# Reshaping a minibinder against a short chain dehydrogenase

Our target was a short chain dehydrogenase from Pseudomonadota, or possibly one domain of it. The site was a largely helical surface, rich in hydrophobic side chains and bordered by arginines.

Target sequence: MEIKGKRIVLTGAAGGMGSLLAAELVAGGATLAMVDANADALHKVAAGLKGSHTVAGDLSSAEGCKVAAEECLQLLGGVDLLINLAGINSFAAYEDEDPGKIELIMRVNLLAPMWLTRAFLPAMLEQNSGRIVNVGSIFGSIGFAYFSVYSASKFGLRGFSEALRRELADSAVKVTYIAPRAVKTPINSDAVMKMNEATKTNMDAPEDVVKKIVAAINNDHKDIYFGFPESLFVRINVLFPRLVDRALAAQNRIARTFAKKQ

We began with an 84-residue minibinder that faced the site with its β-strands.

Starting binder: GLLEVIIVEVDDDGDKDAQKWEFDEDTDDFDFVKDLDTDDLPYDVDFDNSFFQISIYDPETGKLIIWVFDKDGNPEIKTEQLDN

In silico complex, binder last:
């Protein structure tokens, strides 16, 4: 899909990757509706992006997503591309996890993409054109210890993306699933950053990840996994799950110490 | 590029299974090529105290990376430059 002249809805647009992706899309000639819960942060990002719109929306509820989608359609006159980028992380020993946070992560990371897709899909089908981009994670393909709720949300998003792509195969509406590895953004807590240092986990610069997201859209990827060797280990986890259980054992013992200290 | 991947598994009885795969870095395609006889492995591999090994060879650069996992899950990573 060529970005120029497209009407794009971007969630998480005030975030670390979201603000950079918004700039790349506007520079590419798109008209953008920027969706985030933080109205002040949205206005700061939009001040530098001519032809963009802001939509302050609660992505933690079905009603919030419905209202945000209606505003996006009114501002844009239709939608060519929905980018579900908004997400929240969780890193905890599961016995310490807040039940309210479990619910919130599932709503924001999984249900909001599903609710927004449900809201925009009828318009895309009527237009006989559109693309849904779901930004997942490597953690949606490899379940890592102390990220069980986060992984569950991203596994769910991967399953939703796969099933919907097959359902829409005879239509002009496309679904792209993108799985980054760890990205250097403020969404990662100090504990996650320190744990990643101790385990020597690869982390990508958000600028590089944003460029890869744009390239994946331009090249019509169905699904793509960012970062080597993690992209290979996604395949190995499917084929050799018992070996991966054992291969992660030492890393999991290190990760527990950081999860319990926070 | 197209990478040659060899996966070696050592079970609890000490029996070894080796497989050759290919991984395309541009598409993330991962395709089975063939089973290998462990006597025919192209690299000197120490199986003592290991349960799993992944060898990754780039024929364009000659770079070889070997991930060896001991029975406790500790990885050792070896990097070599082979003539190509």
């Amino acid at each position: 899909m060529e970005i120029k002249g497209k009407r794009i809805v971007l969630t998480g647009a005030a975030g670390g990757m979201g603000s950079l992706l918004a700039a790349e899309l506007v520079a590419g000639g798109a008209t953008l509706a920027m969706v985030d819960a933080n109205a002040d942060a949205l206005h700061k990002v939009a001040a530098g992006l001519k032809g963009s719109h802001t939509v302050a929306g609660d992505l933690s509820s079905a009603e919030g997503c419905k209202v945000a989608a209606e505003e996006c359609l009114q501002l844009l006159g239709g939608v060519d591309l929905l980018i579900n980028l908004a997400g929240i992380n969780s890193f905890a020993a599961y016995e310490d996890e807040d039940p309210g946070k479990i619910e919130l992560i599932m709503r924001v990371n999984l249900l909001a993409p599903m609710w927004l897709t449900r809201a925009f899909l009828p318009a895309m089908l009527e237009q006989n054109s559109g693309r849904i981009v779901n930004v997942g994670s490597i953690f949606g393909s490899i379940g890592f210890a102390y990220f069980s709720v986060y992984s569950a949300s991203k596994f769910g998003l991967r399953g939703f993306s796969e099933a919907l792509r097959r359902e829409l195969a005879d239509s002009a509406v496309k679904v792209t699933y993108i799985a980054p590895r760890a990205v250097k953004t403020p969404i990662n807590s100090d504990a996650v950053m320190k744990m990643n240092e101790a385990t020597k986990t690869n982390m990508d610069a958000p600028e590089d990840v944003v460029k890869k997201i744009v390239a994946a859209i331009n090249n019509d990827h169905k699904d793509i996994y960012f970062g080597f060797p993690e992209s290979l280990f996604v395949r190995i986890n499917v084929l050799f799950p018992r070996l991966v259980d054992r291969a992660l054992a030492a890393q999991n013992r290190i990760a527990r110490t950081f999860a319990k200290k926070q | 590029g197209l990478l040659e991947v060899i996966i070696v598994e050592v079970d609890d009885d000490g029996d070894k299974d080796a497989q050759k795969w290919e991984f395309d870095e541009d598409t993330d395609d991962f395709d089975f090529v063939k089973d290998l006889d462990t006597d025919d492995l192209p690299y000197d591999v120490d199986f003592d105290n290991s349960f799993f090994q992944i060898s990754i060879y780039d024929p364009e650069t000659g770079k070889l990376i070997i991930w060896v996992f001991d029975k406790d899950g500790n990885p050792e990573i070896k990097t070599e430059q082979l003539d190509n």

None of these binders was made or tested, so every structure and outcome you will see is a prediction. A script chose the mutations, and each variant was compared with the parent sequence, meaning the best design up to that point.

## 1. Ile7Tyr + Asp72Glu

The binder's Ile7 rested against target Phe240, while its Asp72 grazed target Ala249, Ala250 and Arg253. Following Ile7Tyr + Asp72Glu, the binder was predicted to bind far less tightly. It could not be placed reliably on the target. A bulky tyrosine may have crowded Phe240, but we could not separate the two mutations.

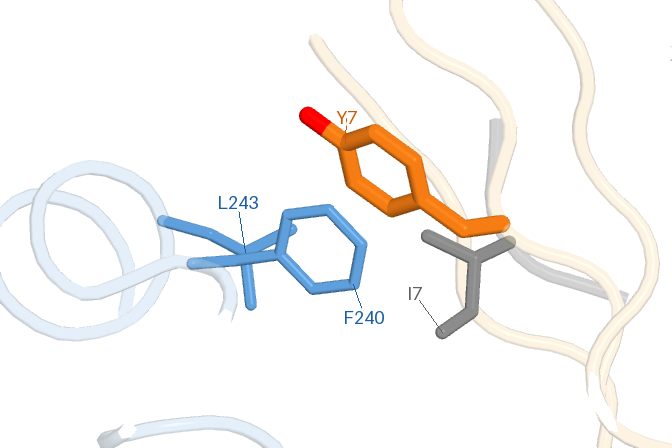
Ile7Tyr near target Phe240 and Leu243, with the old side chain gray, the new one orange and target residues blue. Each close-up shows one of several predicted models, with close polar atoms joined by dashes; a bond that most other predictions lack is treated as absent in the text.

## 2. Val33Ile

Val33, in the binder's third strand, had no lasting contact with the target. Here, predicted binding held about level. Isoleucine also stayed clear of the target, although binder Trp21 picked up target Phe240 and binder Phe30 picked up Ile236. An extra carbon away from the interface apparently mattered little, and we kept the parent sequence.

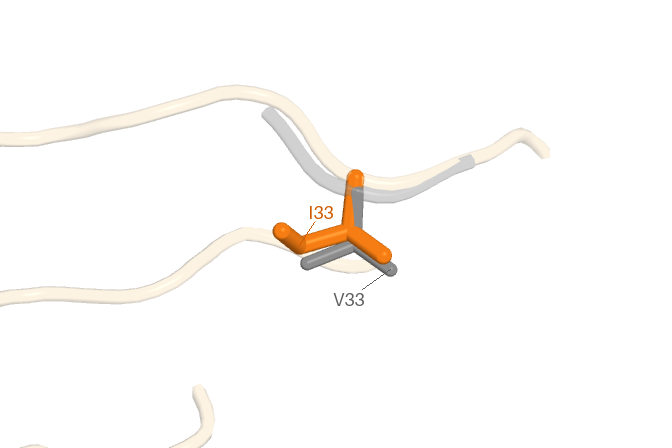
Val33Ile, with no target residue close enough to draw.

## 3. Glu25Asp + Ile56Lys

The binder's loop residue Glu25 brushed target Phe228, and its Ile56 lay against Phe228 and Leu232. In the Glu25Asp + Ile56Lys variant, modelled recognition of the target was far poorer, and no dependable complex emerged. Burying lysine's charge among hydrophobic side chains was the likelier problem, though neither mutation was tried alone.

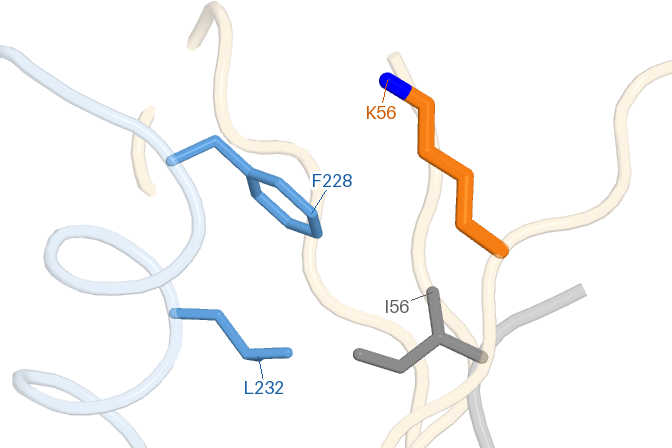
Ile56Lys beside target Phe228 and Leu232, with the variant laid onto the parent's pose.

## 4. Ser55Val

Ser55, in the binder's fourth strand, made no consistent contact with the target. When we put in Ser55Val, predicted affinity rose, and this became the parent sequence.

Valine did not engage the target either. Elsewhere, binder Ile7 and Phe30 reached target Ile236, and binder Trp21 reached Phe240, although the Phe30 and Trp21 contacts had also appeared with Val33Ile, to no benefit. Because β-branched residues favor strands, valine may have steadied the one carrying the binder's interface residues Ile54 and Ile56.

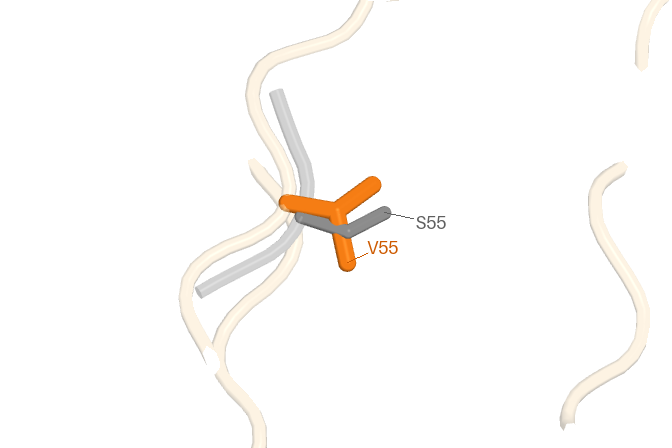
Ser55Val, with no target residue near enough to show.

## 5. Asn74Tyr

The binder's Asn74 skimmed target Ala250 and Arg253. With Asn74Tyr, the binder was expected to hold the target far less tightly. Its position on the target became uncertain, perhaps because this edge of the interface had little room for an aromatic ring.

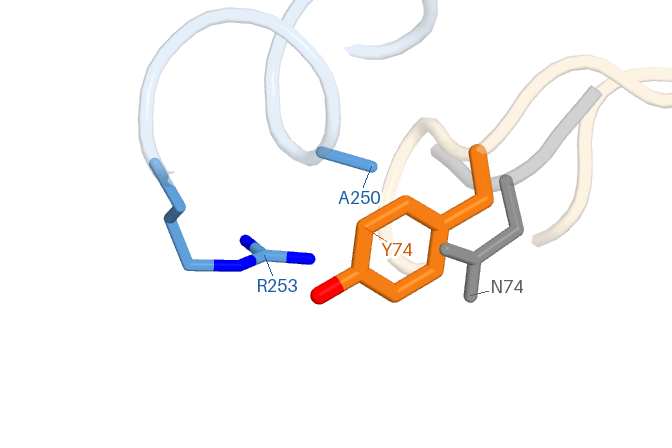
Asn74Tyr near target Ala250 and Arg253, with the variant superimposed on the parent's pose.

## 6. Glu9Gln + Glu25Arg

The binder's Glu9 leaned on target Leu243, and its Glu25 only just reached Phe228. For this pair, computed binding improved, and both mutations joined Ser55Val in the parent sequence.

Gln9 kept the Leu243 contact, Arg25 settled against Phe228, and binder Asp12 formed a salt bridge with target Arg246. Glutamine plausibly suited a leucine neighbor better than a charged carboxylate did, and arginine can lie along an aromatic ring. Either mutation, or both, could have supplied the gain.

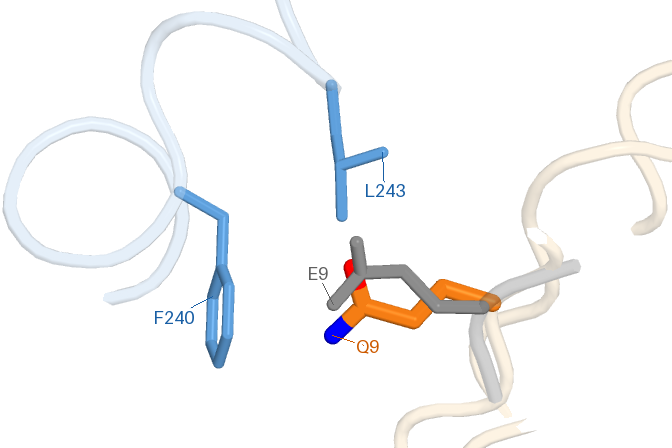
Glu9Gln beside target Phe240 and Leu243.

## 7. Phe30Leu

The binder's Phe30 nestled among target Leu232, Arg235, Ile236 and Leu239. In the Phe30Leu variant, predicted recognition was about equal to that of the parent sequence, which we retained. Leucine gave up Ile236 but kept the rest, suggesting that this position did not need an aromatic ring.

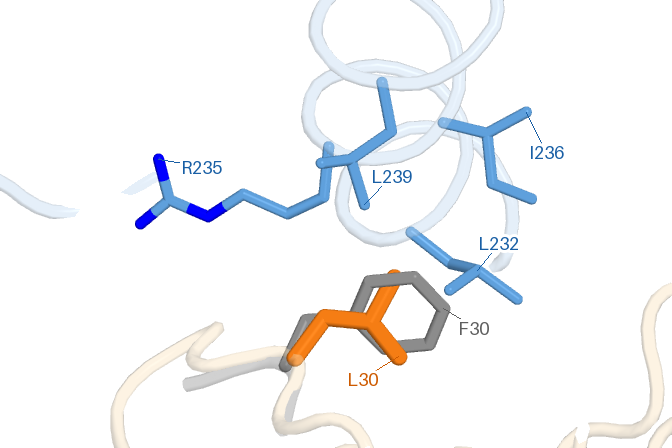
Phe30Leu among target Leu232, Arg235, Ile236 and Leu239.

## 8. Ile54Val + Asn74Tyr

The binder's Ile54 pressed against target Phe233 and Ile236, while its Asn74 brushed Ala250. When we introduced both mutations, modelled affinity fell sharply, and no reliable binding arrangement was found. Valine might have left a small cavity, but Tyr74 alone had already done similar damage, so we learned little about position 54.

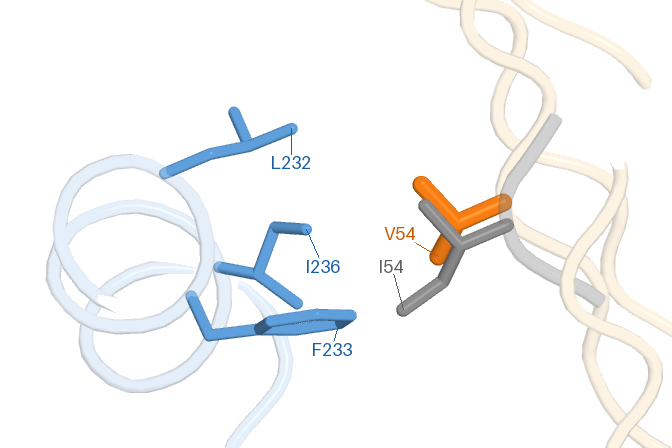
Ile54Val near target Leu232, Phe233 and Ile236.

## 9. Phe69Trp

The binder's Phe69 sat against target Ala247. Following Phe69Trp, the binder was predicted to bind less tightly. Tryptophan kept that contact and even added a hydrogen bond to the Ala247 backbone, so the contacts did not explain the loss. The larger ring may have fitted less comfortably.

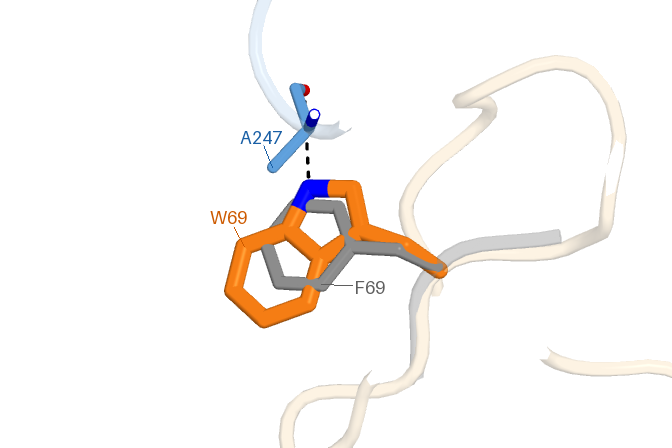
Phe69Trp beside target Ala247.

## 10. Phe30Leu + Gly73Ser

Here the binder's Phe30, lying against target Leu232, Arg235, Ile236 and Leu239, changed along with Gly73, which grazed target Arg246, Ala247 and Ala250. Predicted binding worsened greatly.

Leu30 retained only Leu232 and Arg235, and Ser73 just brushed Ala250. Binder Gln9 gained target Phe240, but binder Ile7 lost Ile236, Trp21 lost Phe240, and the Asp12 salt bridge disappeared. Since Phe30Leu alone had been tolerated, suspicion fell on serine or on the combination. Glycine, lacking a side chain, may have allowed a closer approach to the target helix.

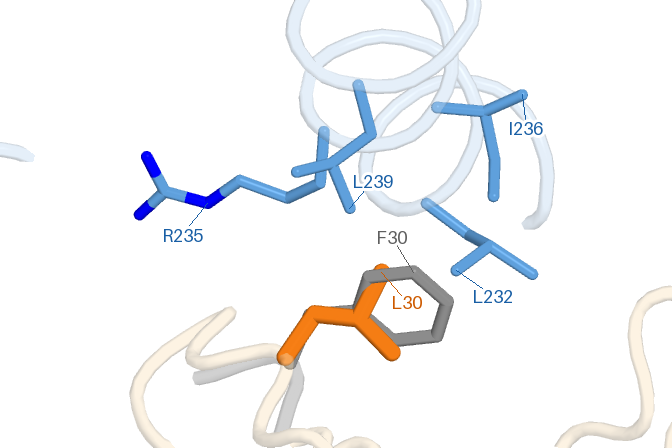
Phe30Leu with target Leu232, Arg235, Ile236 and Leu239.

## 11. Asn74Tyr

Next came Asn74Tyr alone on the updated parent sequence, where the binder's Asn74 lightly touched target Ala250. Computed recognition was far poorer. Tyrosine did lie against Ala250, and binder Gln9 reached Phe240, but Asp12 lost its salt bridge to target Arg246. Accommodating the ring may have shifted the binder at a cost that outweighed the added contact.

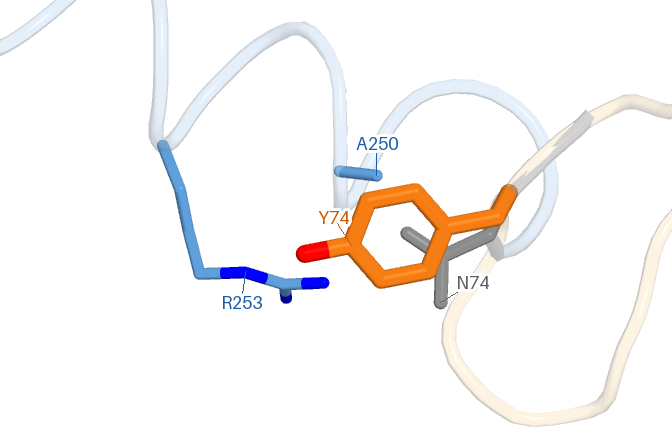
Asn74Tyr beside target Ala250 and Arg253.

## 12. Arg25Ile + Phe52Met

The binder's Arg25 rested on target Phe228, and its Phe52 spanned Leu243 and Ala247. When we put in Arg25Ile + Phe52Met, expected affinity fell. Ile25 kept Phe228, but Met52 reached only Leu243, and the Asp12 salt bridge was lost. Thinner coverage of the target helix was a plausible cause, though this pair could not establish it.

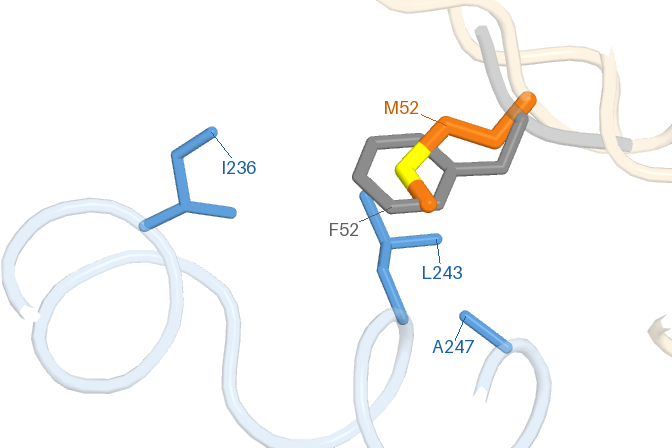
Phe52Met near target Ile236, Leu243 and Ala247.

## 13. Phe52Ser

This variant changed only the binder's Phe52, the ring covering target Leu243 and Ala247. Following Phe52Ser, the binder was predicted to bind far less tightly.

Serine traded those contacts for a hydrogen bond to target Arg246. Binder Asn74 gained a hydrogen bond to Arg253 and Ile54 reached Leu243, but Gln9 and Phe51 both lost Leu243, and the Asp12 salt bridge broke. The new polar contacts apparently could not repay the lost hydrophobic burial.

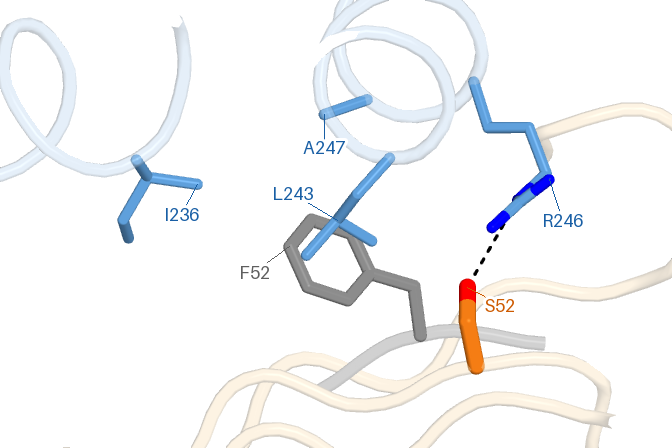
Phe52Ser near target Ile236, Leu243, Arg246 and Ala247.

## 14. Phe52Met

Here methionine alone replaced the binder's Phe52 over target Leu243 and Ala247. Modelled binding worsened greatly. Met52 again kept Leu243 and missed Ala247, suggesting that a flexible hydrophobic chain could not replace the broad, rigid ring. The drop was larger than when Arg25Ile accompanied it, a difference the contacts did not explain.

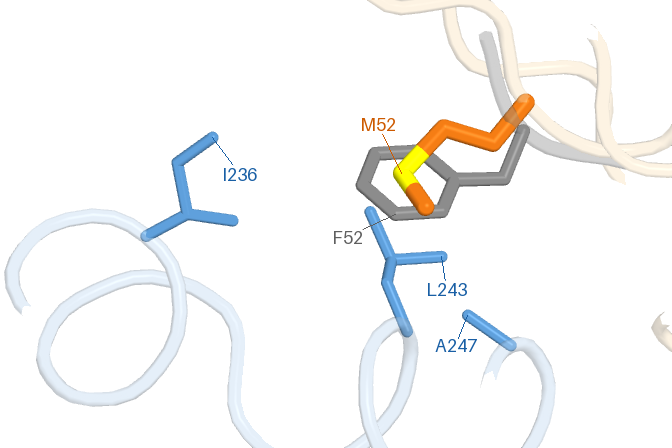
Phe52Met alongside target Ile236, Leu243 and Ala247.

## What this target wanted from a binder

The best design came from variant 6 and carried Glu9Gln + Glu25Arg + Ser55Val. It was predicted to bind far better than the starting design, with a confidently modelled interface.

Final binder: GLLEVIIVQVDDDGDKDAQKWEFDRDTDDFDFVKDLDTDDLPYDVDFDNSFFQIVIYDPETGKLIIWVFDKDGNPEIKTEQLDN

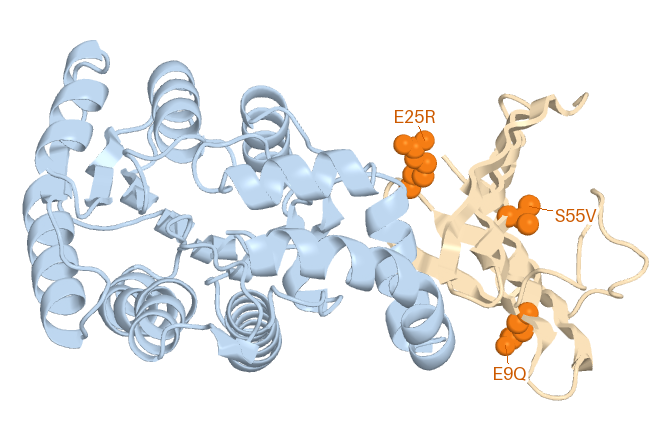
The final complex, with the target pale blue, the binder pale orange and the side chains that differ from the start as orange spheres.

The predictions favored broad hydrophobic coverage. The binder's Leu3, Val5, Phe23 and Ile56 covered the patch formed by target Phe228 and Leu232. Its Ile7, Trp21, Phe30, Ile54 and Trp67 covered Phe233, Ile236, Leu239 and Phe240, and its Phe51, Phe52 and Phe69 covered Leu243 and Ala247. Around these, binder Asp28 hydrogen-bonded to the target's Tyr225 backbone and Arg235, Asp12 paired with Arg246, and the Asp72 backbone hydrogen-bonded to Arg253. Many of these positions were never varied, so their roles rested on the modelled structure alone.

Among the binder positions we did vary, the predictions favored phenylalanine at 52 and 69, phenylalanine or leucine at 30, strand-friendly valine at 55, and glutamine at 9 together with arginine at 25. They argued against tyrosine at 74, methionine or serine at 52, and tryptophan at 69. More tentatively, since these came in pairs, they discouraged tyrosine at 7, lysine at 56 and serine at 73. Above all, they favored preserving the close hydrophobic fit over adding a hydrogen bond at its expense.